Substitutions in an antibody Fv modelled against a thermonuclease family protein

The target sequence, from a thermonuclease family protein of Georhizobium profundi, is: MITMLMTLPDCTGPNRAERGLTCLVDGDTGWESGRNWRYEGIDAPEISRPECEREKVLGHMATDRLRELMAGGYEIEWLDRSGRYGRELATIRLADGRDAGEVLIADGLAQRWPNEGNIWCGR

The starting Fv sequence is: VH: QVQLQQPGAELVKPGASVKLSCKASGYTFDNYFMHWVKQRPGHGLEWIGEILAKYGFANYNEKIQKKATLTADKSSSTAFMQLSSLTSEDSAVYYCARAEGALVLDVWGAGTTVTVSS VL: DILLTQSPAILSVSPGERVSFSCRASQSAGSPVHWYQQRTNGSPRLLIKYSILLESGIPSRFSGSGSGTDFTLSINSVESEDIANYYCQQAYSLPFTFGSGTKLEIK

Here is the predicted structure of the unmutated complex.
């Protein structure tokens, strides 16, 4: 029996809502069928504006880990409210019942929000 | 299963360099940090640094004198640590260890004993 | 640097007794504090991760507790195979640091 693994791509290009994209931006942000979600209660390392190279690397690692987790099957749990940038707050339930954000925290690839500062750069 | 293979011993002369290897198997080598830890006789464990092959990223313990250079070869799934300008203080067991996620050292090699002797 | 102080340096107990290992951090280490066992001539073996979580394959007689600055590893009924050195490690702040270790001896 061969099981095909389906993984989300990185988000590229503009007009993602209109294009109906399903893709990942980073470890706490993505798109689901044209809806921009922000993971509730976690803070992943920054890829775009990191405070150090290690943070950027960990940000990519967090994104790759989330992609791997979601490839096993997932459901977006929408919270029906928006964060400070107008993104829809959500959590992600994995097929085995785990919360993807809690897995990222346990792997050291995210912090709880509010966070304890920038632990990624070790200051 | 996940395994890290290290040579058992290296005998080197003071002032020389040595390149230690850590060959990984049983997982996707590129996607995990590999850490290096030093243990001198009668001393505890000291973190040397980490490397992530996928992004060509290495990071070192800034609080100790830099002796190590970390590299990795994706095609052979092997991490390397080169120790330079060796003295008797560098005689130790050197472990490689895989990180689960970013923070937990869940699989360790058996260690390489480096002896610096005239 | 977060300094981890382990006390006592040596614990000597009889088989079947409960023993606890103390690890104290010089400043908050949050929850990413891990415990390792190292038998003579062996490499470190992960026992407890994130202060409280038992690693898969580790006997249930091992447990961990604590957060912030005070962390404890416990063995509820010591067995002869538990003769080893035990190290705590913080992964909260760079550089990652290890405690000085506590040696367990069994009478």
């Amino acid at each position: 029996m061969i099981t095909m693994l389906m993984t989300l791509p990185d988000c590229t290009g503009p007009n993602r809502a209109e294009r109906g994209l399903t893709c990942l931006v980073d470890g706490d942000t993505g798109w689901e069928s044209g809806r921009n979600w922000r993971y509730e209660g976690i803070d992943a390392p920054e890829i775009s504006r990191p405070e150090c190279e290690r943070e950027k690397v960990l940000g990519h690692m967090a994104t790759d880990r989330l992609r791997e987790l979601m490839a096993g099957g997932y459901e977006i749990e929408w919270l029906d409210r928006s964060g400070r940038y107008g993104r829809e707050l959500a959590t992600i339930r994995l097929a085995d019942g785990r919360d993807a954000g809690e897995v990222l925290i346990a792997d050291g690839l995210a912090q709880r929000w509010p966070n304890e500062g920038n632990i990624w750069c070790g200051r | 299963q996940v395994q890290l293979q290290q040579p058992g011993a290296e005998l080197v002369k003071p002032g020389a360099s040595v390149k230690l290897s850590c060959k990984a198997s049983g997982y996707t080598f590129d996607n995990y940090f590999m850490h290096w830890v030093k243990q001198r006789p009668g001393h505890g464990l000291e973190w040397i640094g980490e490397i992530l092959a996928k992004y060509g990223f290495a990071n070192y313990n800034e609080k100790i004198q830099k002796k190590a250079t970390l590299t990795a070869d994706k095609s052979s799934s092997t991490a390397f640590m080169q120790l330079s300008s060796l003295t008797s203080e560098d005689s130790a067991v050197y472990y490689c260890a895989r990180a689960e996620g970013a923070l937990v050292l869940d699989v360790w090699g058996a260690g390489t004993t480096v002896t610096v002797s005239s | 640097d977060i300094l981890l102080t382990q006390s006592p340096a040596i614990l000597s107990v009889s088989p079947g007794e409960r023993v606890s290992f103390s690890c104290r951090a010089s400043q908050s280490a949050g929850s990413p504090v891990h415990w390792y066992q190292q038998r003579t001539n062996g490499s470190p073996r992960l026992l407890i991760k994130y202060s409280i979580l038992l690693e898969s394959g580790i006997p249930s007689r091992f447990s961990g507790s604590g957060s912030g600055t005070d962390f404890t590893l416990s063995i509820n009924s010591v067995e002869s195979e538990d003769i080893a050195n035990y190290y705590c490690q913080q992964a909260y702040s760079l550089p990652f640091t290890f405690g000085s270790g506590t040696k367990l001896e069994i009478k």

The site comprises a helical stretch from E53 to E68 and a mostly looped segment from I105 to R123. Target residues carry no prefix, while H: and L: mark the heavy and light chains, each numbered sequentially. Initially, CDR-H1 and CDR-H2 face the helix, CDR-H3 lies by D107 and G108, and CDR-L3 reaches R54, E116 and I119. All structures and binding effects here are a prediction model's presumably reasonable estimates, not measurements. Each variant is made from and compared with the template, the best design so far.

(1) H:K54L+L:F96L is predicted to impair binding. In CDR-H2, leucine cannot keep the lysine's salt bridge with D64, and in CDR-L3 the faint contact of L:F96 with R54 disappears. Hydrogen bonds from H:Y55 to D64 and H:A102 to D107 also go. The lost charge pair is a plausible cause, although the substitutions are not separated.

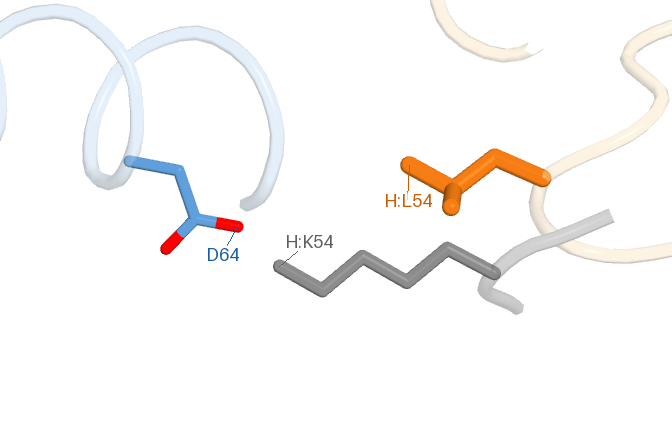
H:K54L beside D64, with the old side chain in gray, the new in orange and the target in blue. Dashes in these pictures mark polar contacts in a single prediction; the text goes by what most predictions agree on, which may be fewer bonds.

(2) H:E50M+H:A102Y is far inferior by the score, and no reliable complex emerges. Methionine removes the CDR-H2 charge that pairs with R54, while tyrosine adds a large ring where the CDR-H3 backbone hydrogen-bonds to D107. Either could be responsible.

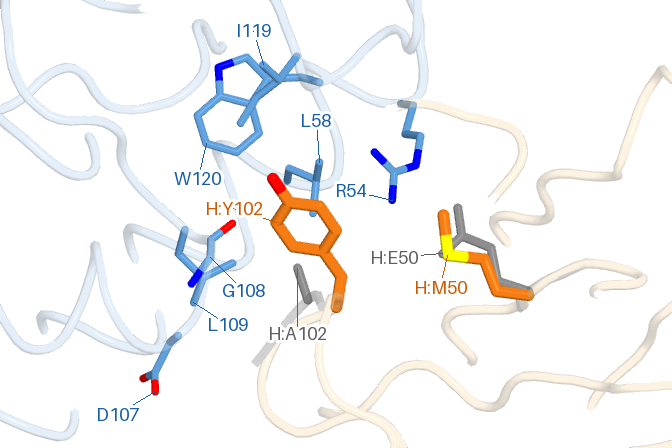
H:E50M+H:A102Y overlaid on the template's pose, with R54, L58, D107, G108 and L109.

(3) H:Y55W+H:A102E is predicted to impair binding severely, leaving the Fv's placement uncertain. In the template, H:Y55 rests against V57 and H60 and hydrogen-bonds to D64. Tryptophan lacks its hydroxyl, and glutamate at H:102 would bring bulk and negative charge near the acidic D107.

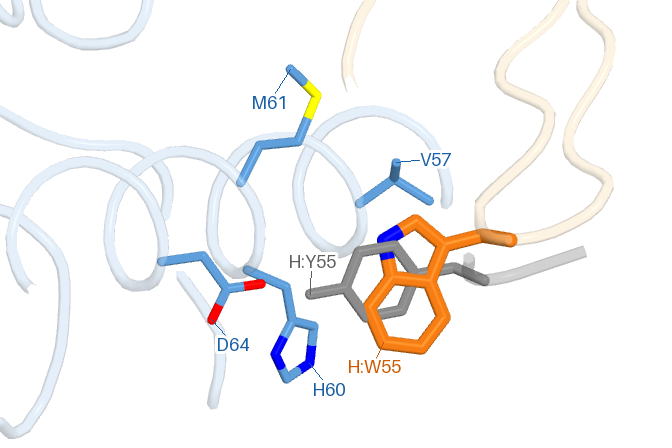
H:Y55W with V57, H60, M61 and D64.

(4) H:G101Y+L:P32Y is predicted to improve binding greatly and becomes the template. The CDR-H3 glycine only grazes M61 and D107, whereas tyrosine lies against M61, R65, D107 and L109 and hydrogen-bonds to R65. In CDR-L1, the second tyrosine reaches I119, which proline does not steadily touch. Both rings appear to cover unused surface, together outweighing the loss of the H:A102 backbone bond to D107.

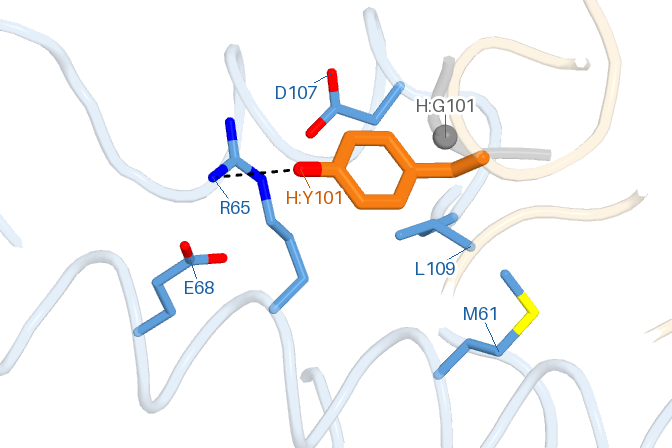
H:G101Y among M61, R65, E68, D107 and L109.

(5) With H:F57K, the variant is far inferior by the score. The CDR-H2 phenylalanine covers E53, R54 and V57, but lysine keeps only E53. H:L52 also loses M61, and H:Y55 its bond to D64. A flexible cation probably replaces the ring poorly, especially beside the positive R54.

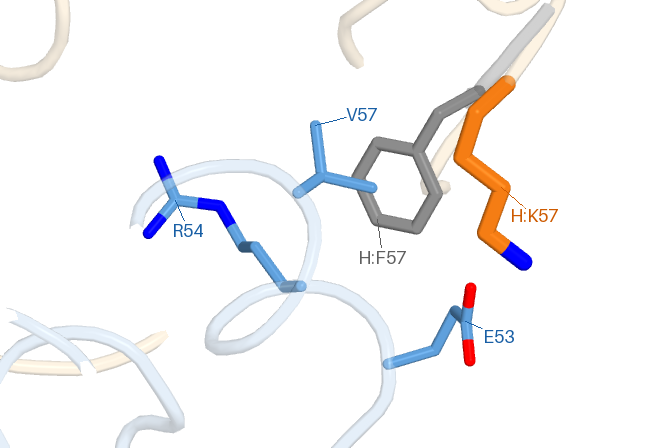
H:F57K beside E53, R54 and V57.

(6) H:Y55K+L:Y92D is predicted to weaken binding substantially. Lysine scarcely reaches V57 and H60 and, despite its complementary charge, does not bond to D64. In CDR-L3, aspartate gives up the tyrosine's hydrogen bond to the E116 backbone and most of its contact with I119. Removing a ring from each side of the site likely costs more than new packing by H:F33 and H:E50 returns.

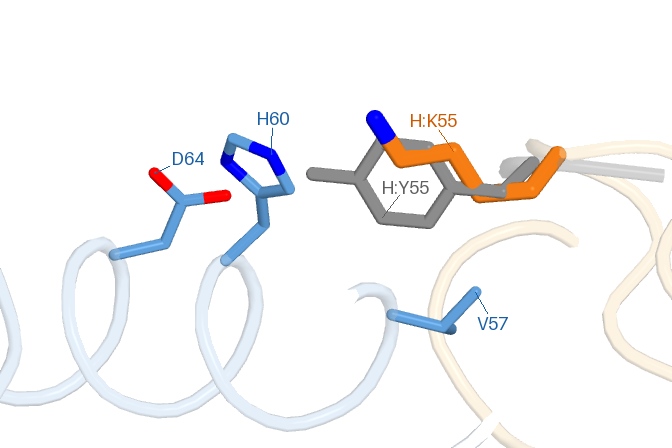
H:Y55K with V57, H60 and D64.

(7) H:F57T is inferior by the score. Threonine retains only a marginal contact with V57, and the bond from H:Y55 to D64 again lapses. Together with variant 5, this suggests that the broad ring both covers the helix and steadies its neighbour in the loop.

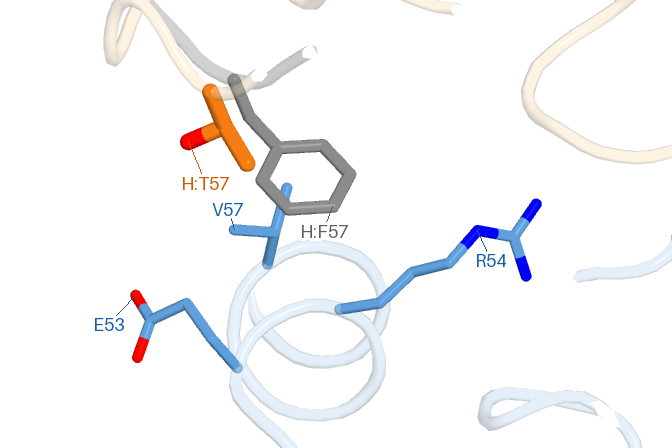
H:F57T beside E53, R54 and V57.

(8) For L:Y32N, the model predicts greatly impaired binding. The short, polar asparagine hardly meets I119, and the hydrogen bonds of L:Y92 to E116 and H:Y55 to D64 are lost. This single substitution shows that the tyrosine matters in its own right, probably by covering the hydrophobic I119.

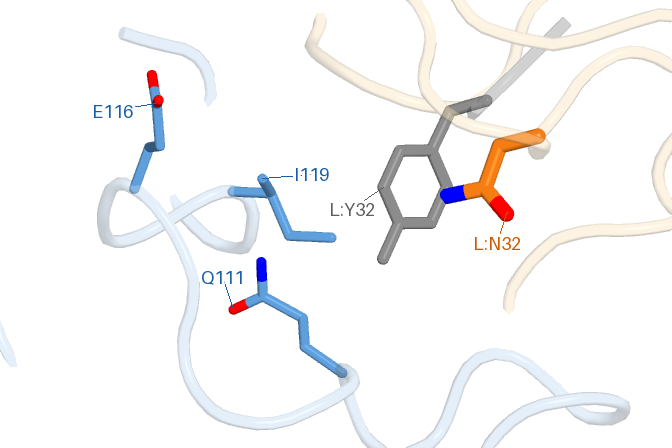
L:Y32N near Q111, E116 and I119.

(9) H:E50Y+H:E100Y is far inferior by the score and yields no trustworthy pose. Tyrosine at H:100 should relieve the repulsion between glutamate and D107, but tyrosine at H:50 forfeits the salt bridge with R54. That loss, or the added bulk at either position, may dominate.

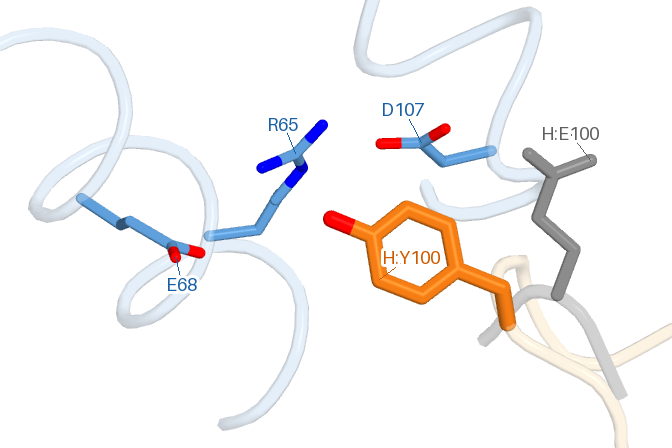
H:E100Y overlaid on the template's pose, with R65, E68 and D107.

(10) H:L103V+L:Y32N is predicted to impair binding markedly. In CDR-H3, valine loses the leucine's packing against G108 and merely brushes R54, while L:Y50 loses its bond to the G108 backbone. Asparagine makes no stable contact with I119. Since L:Y32N alone is very costly, the valine's effect remains unknown.

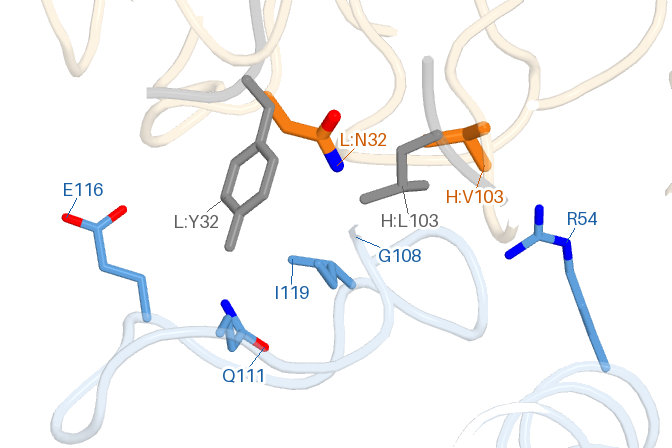
H:L103V+L:Y32N with R54, G108, Q111, E116 and I119.

(11) H:Y55N+H:A102F scores as far inferior, with no dependable binding geometry. Asparagine may be too short to reproduce the tyrosine's contacts with H60 and D64. H:A102 lies close to R54, L58, D107, G108 and L109, an enclosure that probably leaves little room for phenylalanine.

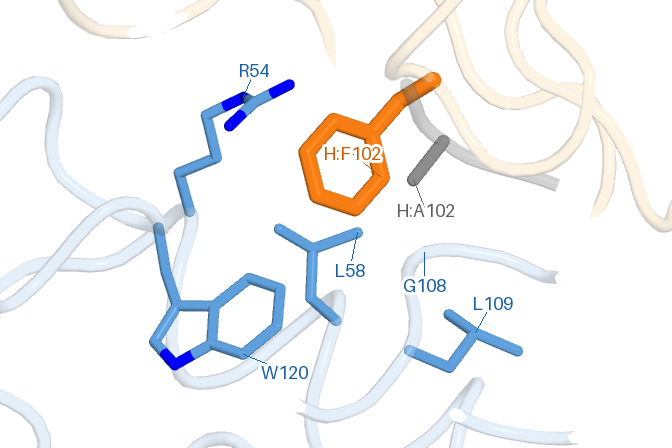
H:A102F among R54, L58, G108, L109 and W120.

(12) H:F33L is superior by the score and is carried forward. In CDR-H1, leucine packs against M61 as phenylalanine does, so an aliphatic side chain seems sufficient. A hydrogen bond appears farther away, between L:S31 and E116, but the local contacts do not explain the gain.

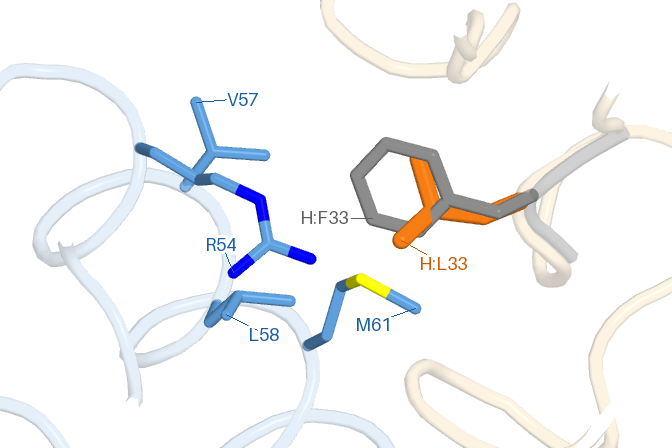
H:F33L with R54, V57, L58 and M61.

(13) H:E100H+H:L103T is predicted to improve binding, giving a new template. Histidine replaces a like-charge encounter with packing and a hydrogen bond to D107, and threonine touches D107 as well as G108. H:A102 regains its backbone bond to D107 and packs against L109, although L:Y50 loses its bond to G108 and L:L94 its packing on R54. Relief of repulsion is a reasonable explanation, but neither substitution is tested alone.

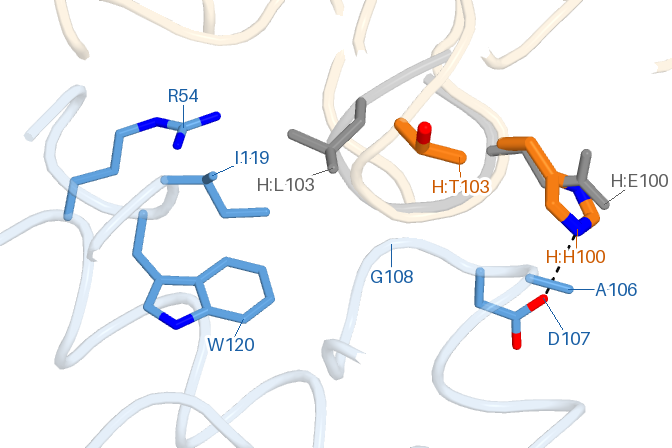
H:E100H+H:L103T with R54, A106, D107 and G108.

(14) L:Y32D+L:Y92L is inferior by the score. In this template both tyrosines lie against E116 and I119, with L:Y32 hydrogen-bonding to Q111 and L:Y92 to the E116 backbone. Aspartate holds no contact, leucine keeps only I119, and L:S31 loses its bonds to E116. The patch seems to favor rings that combine packing with hydrogen bonding.

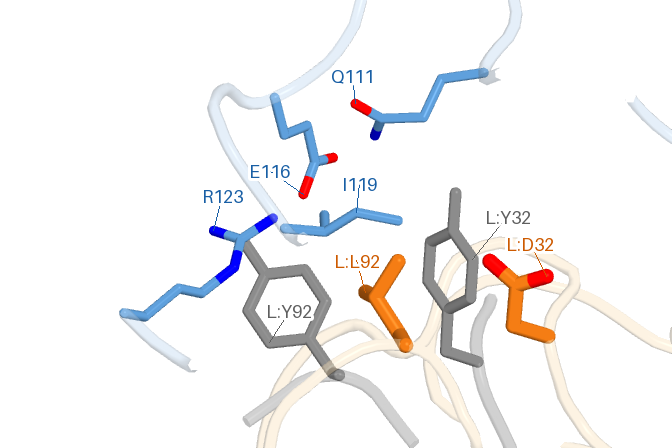
L:Y32D+L:Y92L near Q111, E116, I119 and R123.

(15) H:E50D+H:A102Q is predicted to impair binding severely. Aspartate preserves the charge but not the salt bridge with R54, perhaps because it is shorter. Glutamine meets R67 instead of the alanine's partners M61, D107 and L109. The Fv adopts a different pose, so these changes could be consequences of the shift as well as causes.

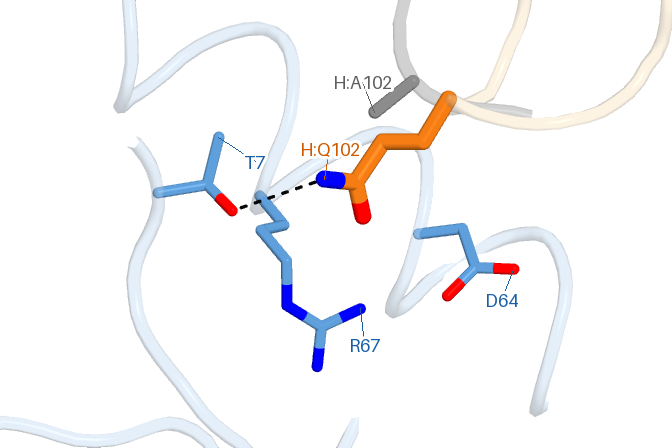
H:A102Q with T7, D64 and R67, the template superimposed on the variant's pose.

The best design is variant 13, which carries H:F33L+H:E100H+H:G101Y+H:L103T+L:P32Y. It is far superior to the starting Fv by the score, and its interface is predicted with confidence.

Its sequence is: VH: QVQLQQPGAELVKPGASVKLSCKASGYTFDNYLMHWVKQRPGHGLEWIGEILAKYGFANYNEKIQKKATLTADKSSSTAFMQLSSLTSEDSAVYYCARAHYATVLDVWGAGTTVTVSS VL: DILLTQSPAILSVSPGERVSFSCRASQSAGSYVHWYQQRTNGSPRLLIKYSILLESGIPSRFSGSGSGTDFTLSINSVESEDIANYYCQQAYSLPFTFGSGTKLEIK

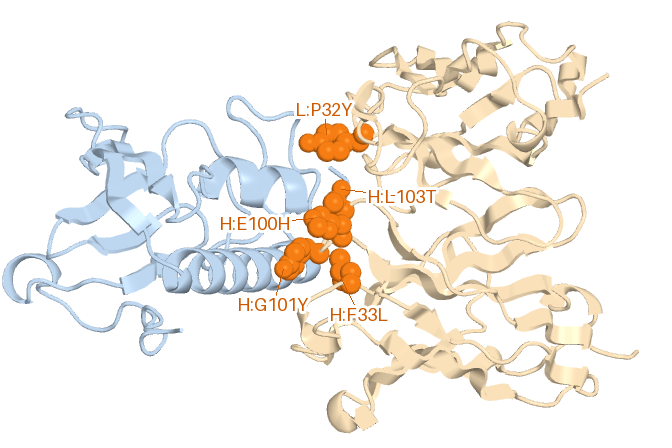
The final complex, with the target in pale blue, the Fv in pale orange and the substituted side chains as orange spheres.

Along the helix, the predictions favor glutamate at H:50 opposite R54, lysine at H:54 and tyrosine at H:55 opposite D64, phenylalanine at H:57 over E53, R54 and V57, and leucines at H:33 and H:52 against M61. Around D107, they favor histidine at H:100, tyrosine at H:101 reaching R65 and L109, a small alanine at H:102 and threonine at H:103. Over E116 and I119, they favor tyrosines at L:32 and L:92, supported by hydrogen bonds from L:S31.

The clearest changes to avoid are exchanging the rings at H:57 and L:32 for polar, non-aromatic side chains. Disturbing the salt bridges, replacing H:Y55 or L:Y92, enlarging H:102 and placing acids near D107 also appear unfavorable, although that evidence comes only from paired substitutions.